The target is a transcriptional regulator of the ArsR family.

Target sequence: MSGSDQLSAVFSALADPTRRAILAELADRDATVTELTAPLPISMPAVSRHLKALERAGLISRTRSGKLRMSRIEAAPLREAADWIERYRRFWDTSLTRLDAHLAAVQAAGRPTDRTTHGPAIPDRESPTKAHDKEN

Starting nanobody, numbered sequentially along the chain: QVQLVESGGGLVQAEGSLRLSCLVSGDTSGYLSMGWYRQAPGKQREFVARIDRDGSTAYADSVRGRFTISKDNSKKTLYLQMGSLQPEDTAVYYCRLLTDFSYWGQGTQVTVSS

Folding the sequences together gives this model.
Amino acid sequence: MSGSDQLSAVFSALADPTRRAILAELADRDATVTELTAPLPISMPAVSRHLKALERAGLISRTRSGKLRMSRIEAAPLREAADWIERYRRFWDTSLTRLDAHLAAVQAAGRPTDRTTHGPAIPDRESPTKAHDKEN
Amino acid sequence: QVQLVESGGGLVQAEGSLRLSCLVSGDTSGYLSMGWYRQAPGKQREFVARIDRDGSTAYADSVRGRFTISKDNSKKTLYLQMGSLQPEDTAVYYCRLLTDFSYWGQGTQVTVSS
């Protein structure tokens, strides 16, 4: 399974709310299939199928602890998915606020070129976001 | 933004009864189940009971027949009726709302004296 195929497998596995609920339980502690099934409104065979899907995506591992088969969350593929999402941070980041603060600081430190007029400053939408790569 | 507030805990003698309540507020759309867990000192938190959206219930073996989970959707309240209480039932009881994330209440102490 290639790295790009792994990212797709992770997002596909996470697209199911039951699988996300299973991961939420495993974030607290390792668990058996019986323990994972108790809070869920689905059968143990259905939980077992979800666990296999999570394991195929690398999001859990399953190991023996005595006679029990334990499931454990694996953080590395989650980190890769989070890193991918992070590339789009500029769309919810306060970067426009930081840009506005930078422009205000430059104007406060510099030479007000329109000091002789009292007209409203007309923001040109200056810095139109053309400096950003736009593949939104 | 989901909040859960338990109430109804306290001190009760063995063989007594107690009813716990859990008020649920916030957006609960898409939840899978509501339930109760408990944690005694020095032990891991353990499942007690769940109720699904359709009213189906499940119980841990240790409480089956003695505890009854129920809900009132109009009051957004989850209940746990506990009967035939024993000292082993002494624990902090937590309300849980399970979505694709877990929301927990602060817990309410139940103490059963012998």

All structures and effects on binding described here are computational predictions, not measurements.

The first step changes the binder's arginine 50 to alanine and aspartate 100 to histidine. Arg50, in CDR2, hydrogen-bonds to the target backbone at Ala38 and Leu40 and rests against Pro39 and Leu40, while Asp100, in CDR3, touches target Pro17 and forms a salt bridge with Arg20. The pair is flagged for a possible loss of predicted affinity. The variant cannot be placed reliably on the target, and losing either set of polar contacts could be responsible.

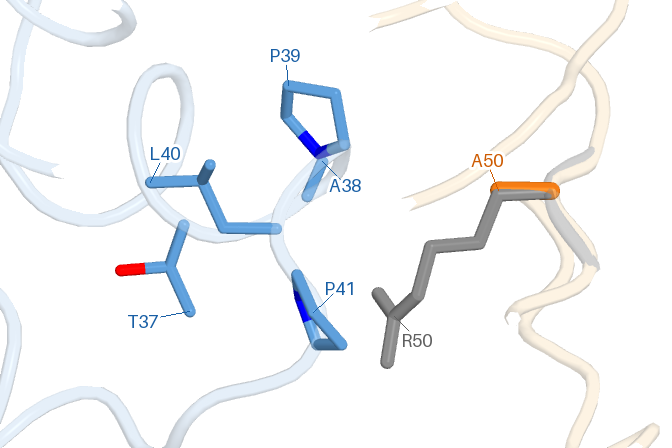
Arginine 50 to alanine, overlaid on the earlier pose near target Ala38 to Pro41, with the old side chain gray, the new one orange and target residues blue. Here and below, any dashes link polar atoms that lie close in one sampled model; the text counts only contacts that most of the models share.

The next step changes serine 33 to threonine in CDR1, where the serine hydrogen-bonds to the backbone of target Pro39. The binder is predicted to hold the target about as before. Thr33 gives up that bond but leans against target Pro41, which may compensate. The starting design remains the running best.

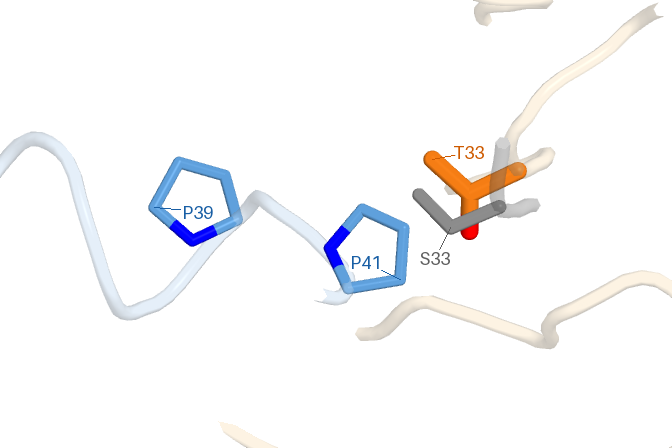
Serine 33 to threonine, with target Pro39 and Pro41.

In CDR3, serine 102 to tryptophan replaces a residue that only grazes target Ala24. On inspection, predicted binding hardly moves, and the substitution is not kept. Trp102 lies against Ala24 and hydrogen-bonds to its backbone, so there appears to be room for a large ring, but no net benefit.

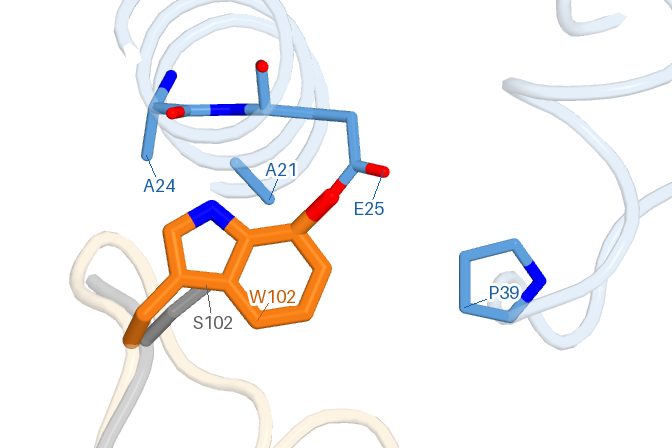
Serine 102 to tryptophan, with target Ala21, Ala24 and Glu25.

Arginine 50 to tyrosine alters the residue that bonds to the target backbone at Ala38 and Leu40. The swap is expected to leave a weaker binder. No dependable pose emerges, perhaps because a rigid ring with a lone hydroxyl cannot reproduce the reach and hydrogen bonding of arginine.

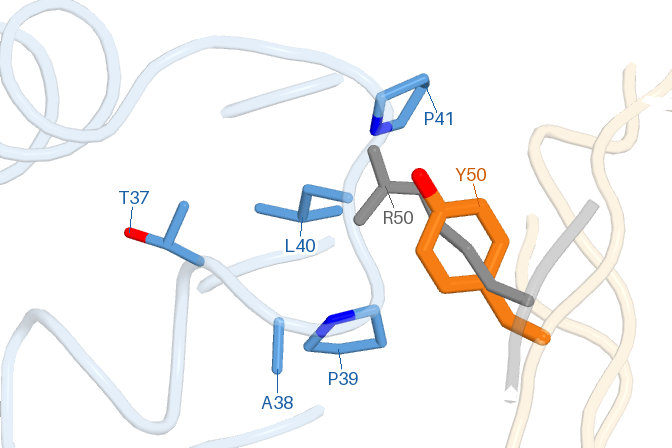
Arginine 50 to tyrosine, with target Thr37 to Pro41.

Serine 33 to glutamine lengthens the side chain that bonds to target Pro39. For this variant the prediction is a loss of affinity. Its placement is uncertain. Since threonine is tolerated, glutamine may simply be too long for a position so close to the target loop.

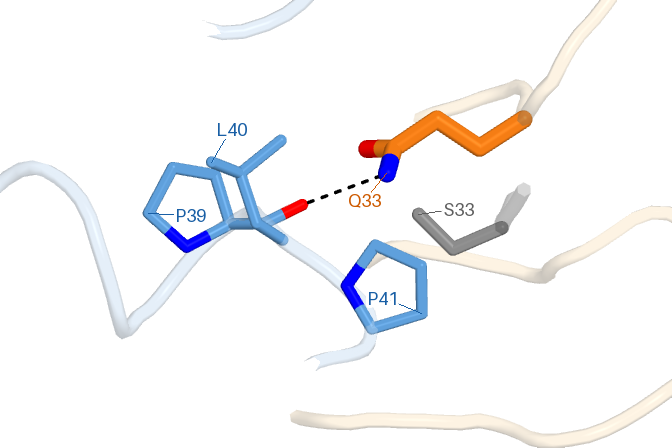
Serine 33 to glutamine, with target Pro39, Leu40 and Pro41.

Arginine 50 to leucine puts a hydrocarbon side chain where arginine both touches and hydrogen-bonds to the target's Ala38 to Leu40 stretch. The substitution is flagged as a possible loss in modelled affinity. The complex is again poorly defined, suggesting that nonpolar contact alone cannot stand in for the bonds to the backbone.

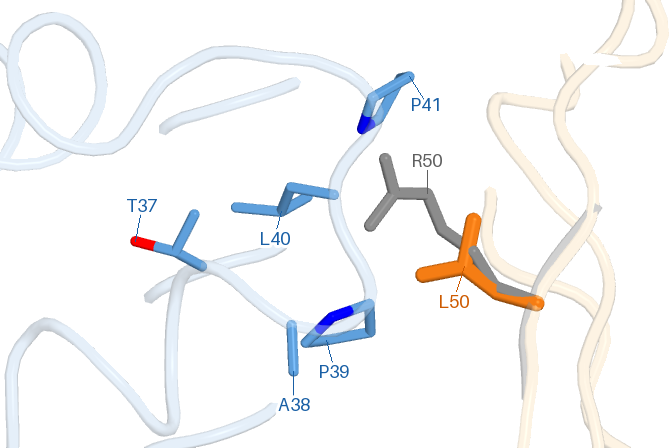
Arginine 50 to leucine, overlaid on the earlier pose beside target Thr37 to Pro41.

The next step pairs leucine 32 to isoleucine in CDR1 with serine 56 to aspartate in CDR2. Leu32 sits against target Pro41, and Ser56 has no lasting contact with the target. With both, the binder may well bind more avidly, according to the prediction, and this design becomes the running best. Ile32 still meets Pro41 and Asp56 makes no stable contact, while the binder's framework Gln44 gains a hydrogen bond to target Arg29. The local contacts do not explain the gain, and neither substitution can be credited alone.

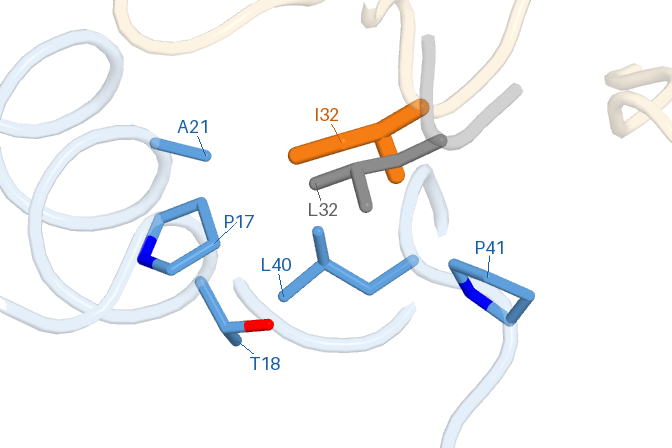
Leucine 32 to isoleucine, with target Pro17, Ala21, Leu40 and Pro41.

On this background, arginine 50 to methionine is combined with leucine 98 to isoleucine. Arg50 bonds to the target backbone as before, and Leu98, in CDR3, contacts target Ala21 and Pro39. The combination impairs predicted binding. Met50 lies along target Pro39, Leu40 and Pro41 without the hydrogen bonds, and Ile98 trades Ala21 for Leu40. Elsewhere, binder Phe47 reaches Pro39 and Gln44 loses its bond to Arg29. The missing backbone bonds are a plausible cause, although Ile98 may contribute.

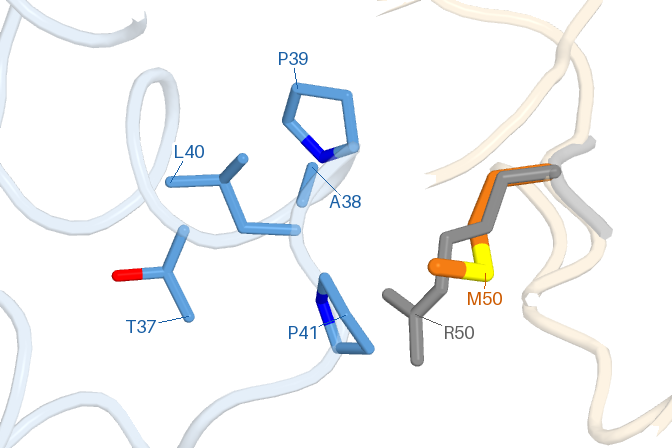
Arginine 50 to methionine, with target Thr37 to Pro41.

Serine 33 to alanine removes the hydroxyl from the residue that bonds to target Pro39. This exchange is predicted to leave a much weaker binder. Ala33 only brushes Pro39, and binder Leu98 loses contact with that proline while Phe47 gains it. Alanine offers neither serine's hydrogen bond nor threonine's contact with Pro41, which probably explains the difference.

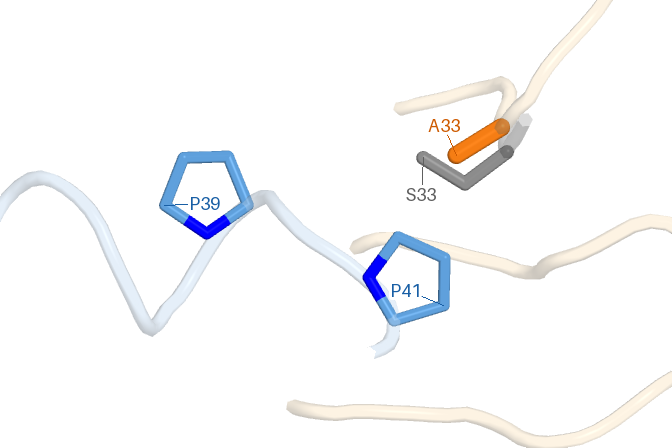
Serine 33 to alanine, with target Pro39 and Pro41.

Isoleucine 32 to valine comes with aspartate 100 to glutamate. Ile32 touches target Pro41, and Asp100 lies against target Arg20 in a salt bridge. The variant shows a predicted loss of affinity. Both new residues keep the same partners, salt bridge included, so the contacts leave the loss unexplained. Side-chain length may matter at either site.

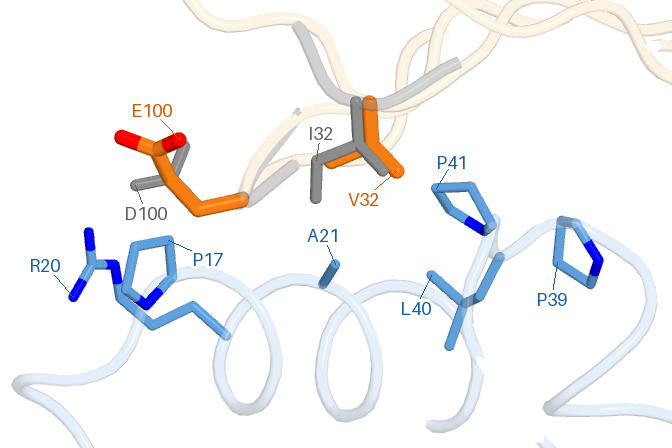
Isoleucine 32 to valine and aspartate 100 to glutamate, with target Arg20 and Pro41.

The next step changes serine 33 to leucine and threonine 99 to proline. Ser33 bonds to target Pro39, while Thr99, in CDR3, just reaches target Ala21. The flag here is for a possible large drop in computed affinity. No trustworthy binding geometry is found. Leucine may crowd the target loop, as glutamine seems to, and proline may distort CDR3, but their effects cannot be separated.

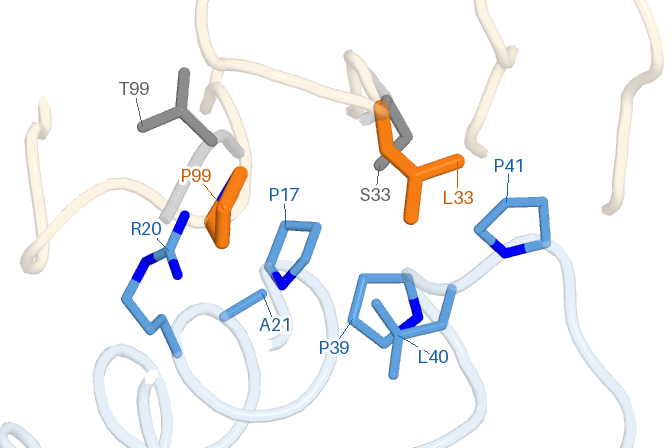
Serine 33 to leucine and threonine 99 to proline, overlaid on the earlier pose near target Ala21, Pro39 and Pro41.

Arginine 50 to isoleucine and aspartate 52 to glutamate both fall in CDR2, where Arg50 engages the target backbone and Asp52 rests on target Pro41. With these, the binder is expected to bind far less avidly. The pose is unresolved. Isoleucine's side chain cannot donate hydrogen bonds, which fits the other results at position 50 and leaves the role of Glu52 unknown.

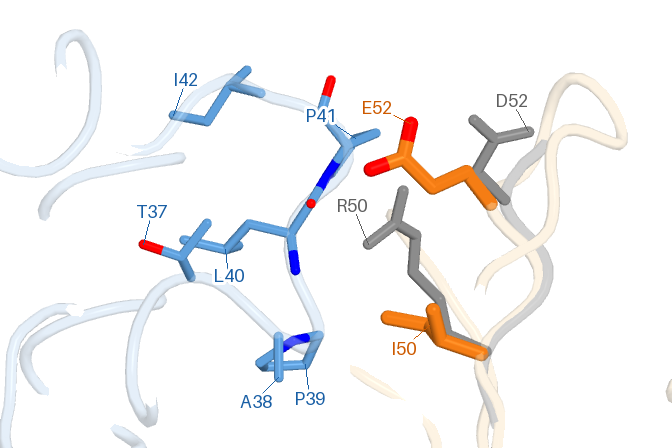
Arginine 50 to isoleucine and aspartate 52 to glutamate, overlaid on the earlier pose beside target Thr37 to Ile42.

In CDR3, aspartate 100 to tyrosine accompanies serine 102 to arginine. Asp100 pairs with target Arg20, and Ser102 skims target Ala24. Together they severely impair predicted binding. The variant has no reliable placement. Tyrosine cannot form the salt bridge, and the added positive charge may be unwelcome near Arg20, so either could be at fault.

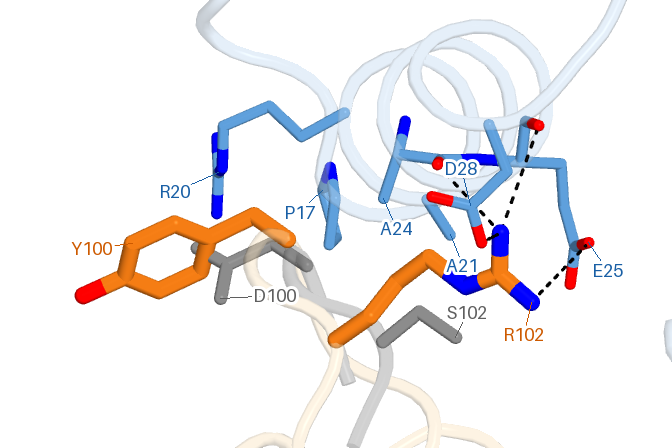
Aspartate 100 to tyrosine and serine 102 to arginine, with target Arg20, Ala24, Glu25 and Asp28.

Arginine 50 to valine shortens the side chain that reaches target Ala38, Pro39 and Leu40. Swapping in valine is predicted to make a far weaker binder. The complex is left undefined, probably because valine has neither the length nor the donor groups to engage that backbone.

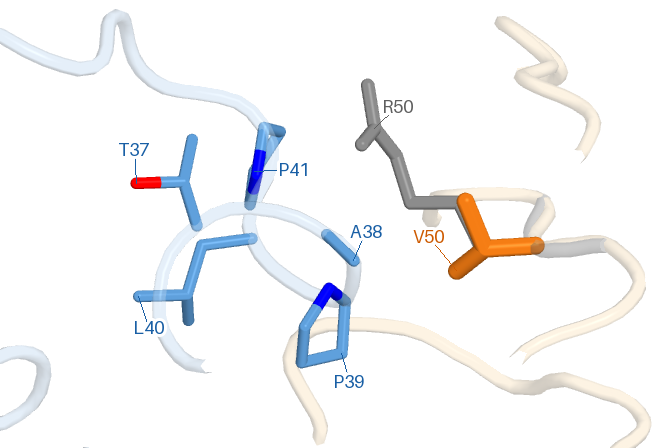
Arginine 50 to valine, overlaid on the earlier pose beside target Thr37 to Pro41.

Isoleucine 32 to proline is paired with arginine 50 to serine, changing a contact with target Pro41 and the bonds to target Ala38 and Leu40. The prediction for this variant is a large affinity loss. No convincing pose is obtained. Serine is polar but probably too short to replace arginine, and proline may also reshape CDR1.

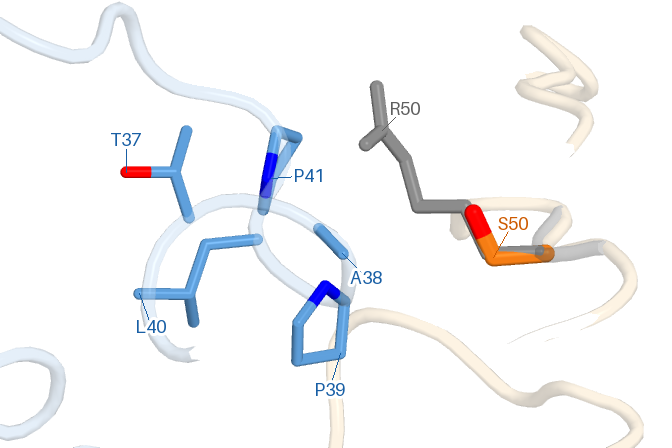
Arginine 50 to serine, overlaid on the earlier pose beside target Thr37 to Pro41.

Threonine 99 to glycine removes a CDR3 side chain that makes only glancing contact with target Ala21. It is flagged for a possible large gain in predicted affinity and becomes the running best. Gly99 lightly touches target Arg20, Ala21 and Ala24, binder Ser102 settles against Ala24, and Gln44 loses its bond to Arg29. Glycine's small size and backbone freedom may let CDR3 fit more closely against the target helix.

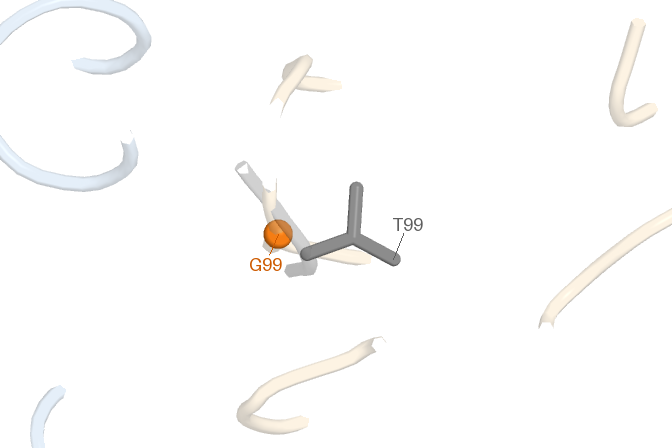
Threonine 99 to glycine, with no target residue close enough to be drawn.

This design is the best overall, carrying leucine 32 to isoleucine, serine 56 to aspartate and threonine 99 to glycine. It has a well-defined modelled interface and is predicted to bind far better than the starting nanobody.

Final sequence: QVQLVESGGGLVQAEGSLRLSCLVSGDTSGYISMGWYRQAPGKQREFVARIDRDGDTAYADSVRGRFTISKDNSKKTLYLQMGSLQPEDTAVYYCRLLGDFSYWGQGTQVTVSS

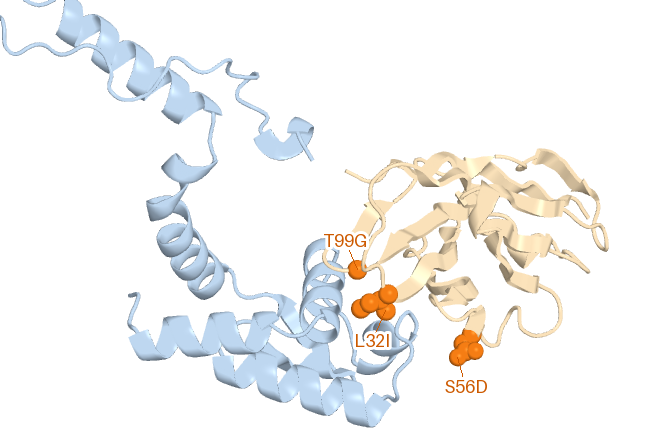
The final complex, with the target pale blue, the binder pale orange and side chains that differ from the start as orange spheres.

For this target, the predictions favor a binder that grips the Ala38 to Pro41 stretch through both backbone hydrogen bonds and close packing. Binder position 50 calls for arginine, since every variant lacking it fares worse, including those with only tyrosine, leucine or valine introduced. Position 33 suits a small hydroxyl-bearing residue, serine or threonine, and disfavors alanine and, apparently, longer side chains. Binder Ile32 and Asp52 cover target Pro41, Phe47 meets Ala38, and Leu98 spans Ala21 and Pro39.

Along the target helix, the predictions favor glycine at binder position 99, next to residues that complement the target's charges. Binder Asp100 pairs with Arg20, Arg96 pairs with Glu25 and Asp28, and Ser102 and Trp104 hydrogen-bond to Asp28. Aspartate is the best-supported choice at position 100, although its replacements are tested only in pairs. The same caveat applies to avoiding proline at positions 32 and 99. Added bulk at position 102 brings no predicted benefit, and the bond to target Arg29 appears dispensable.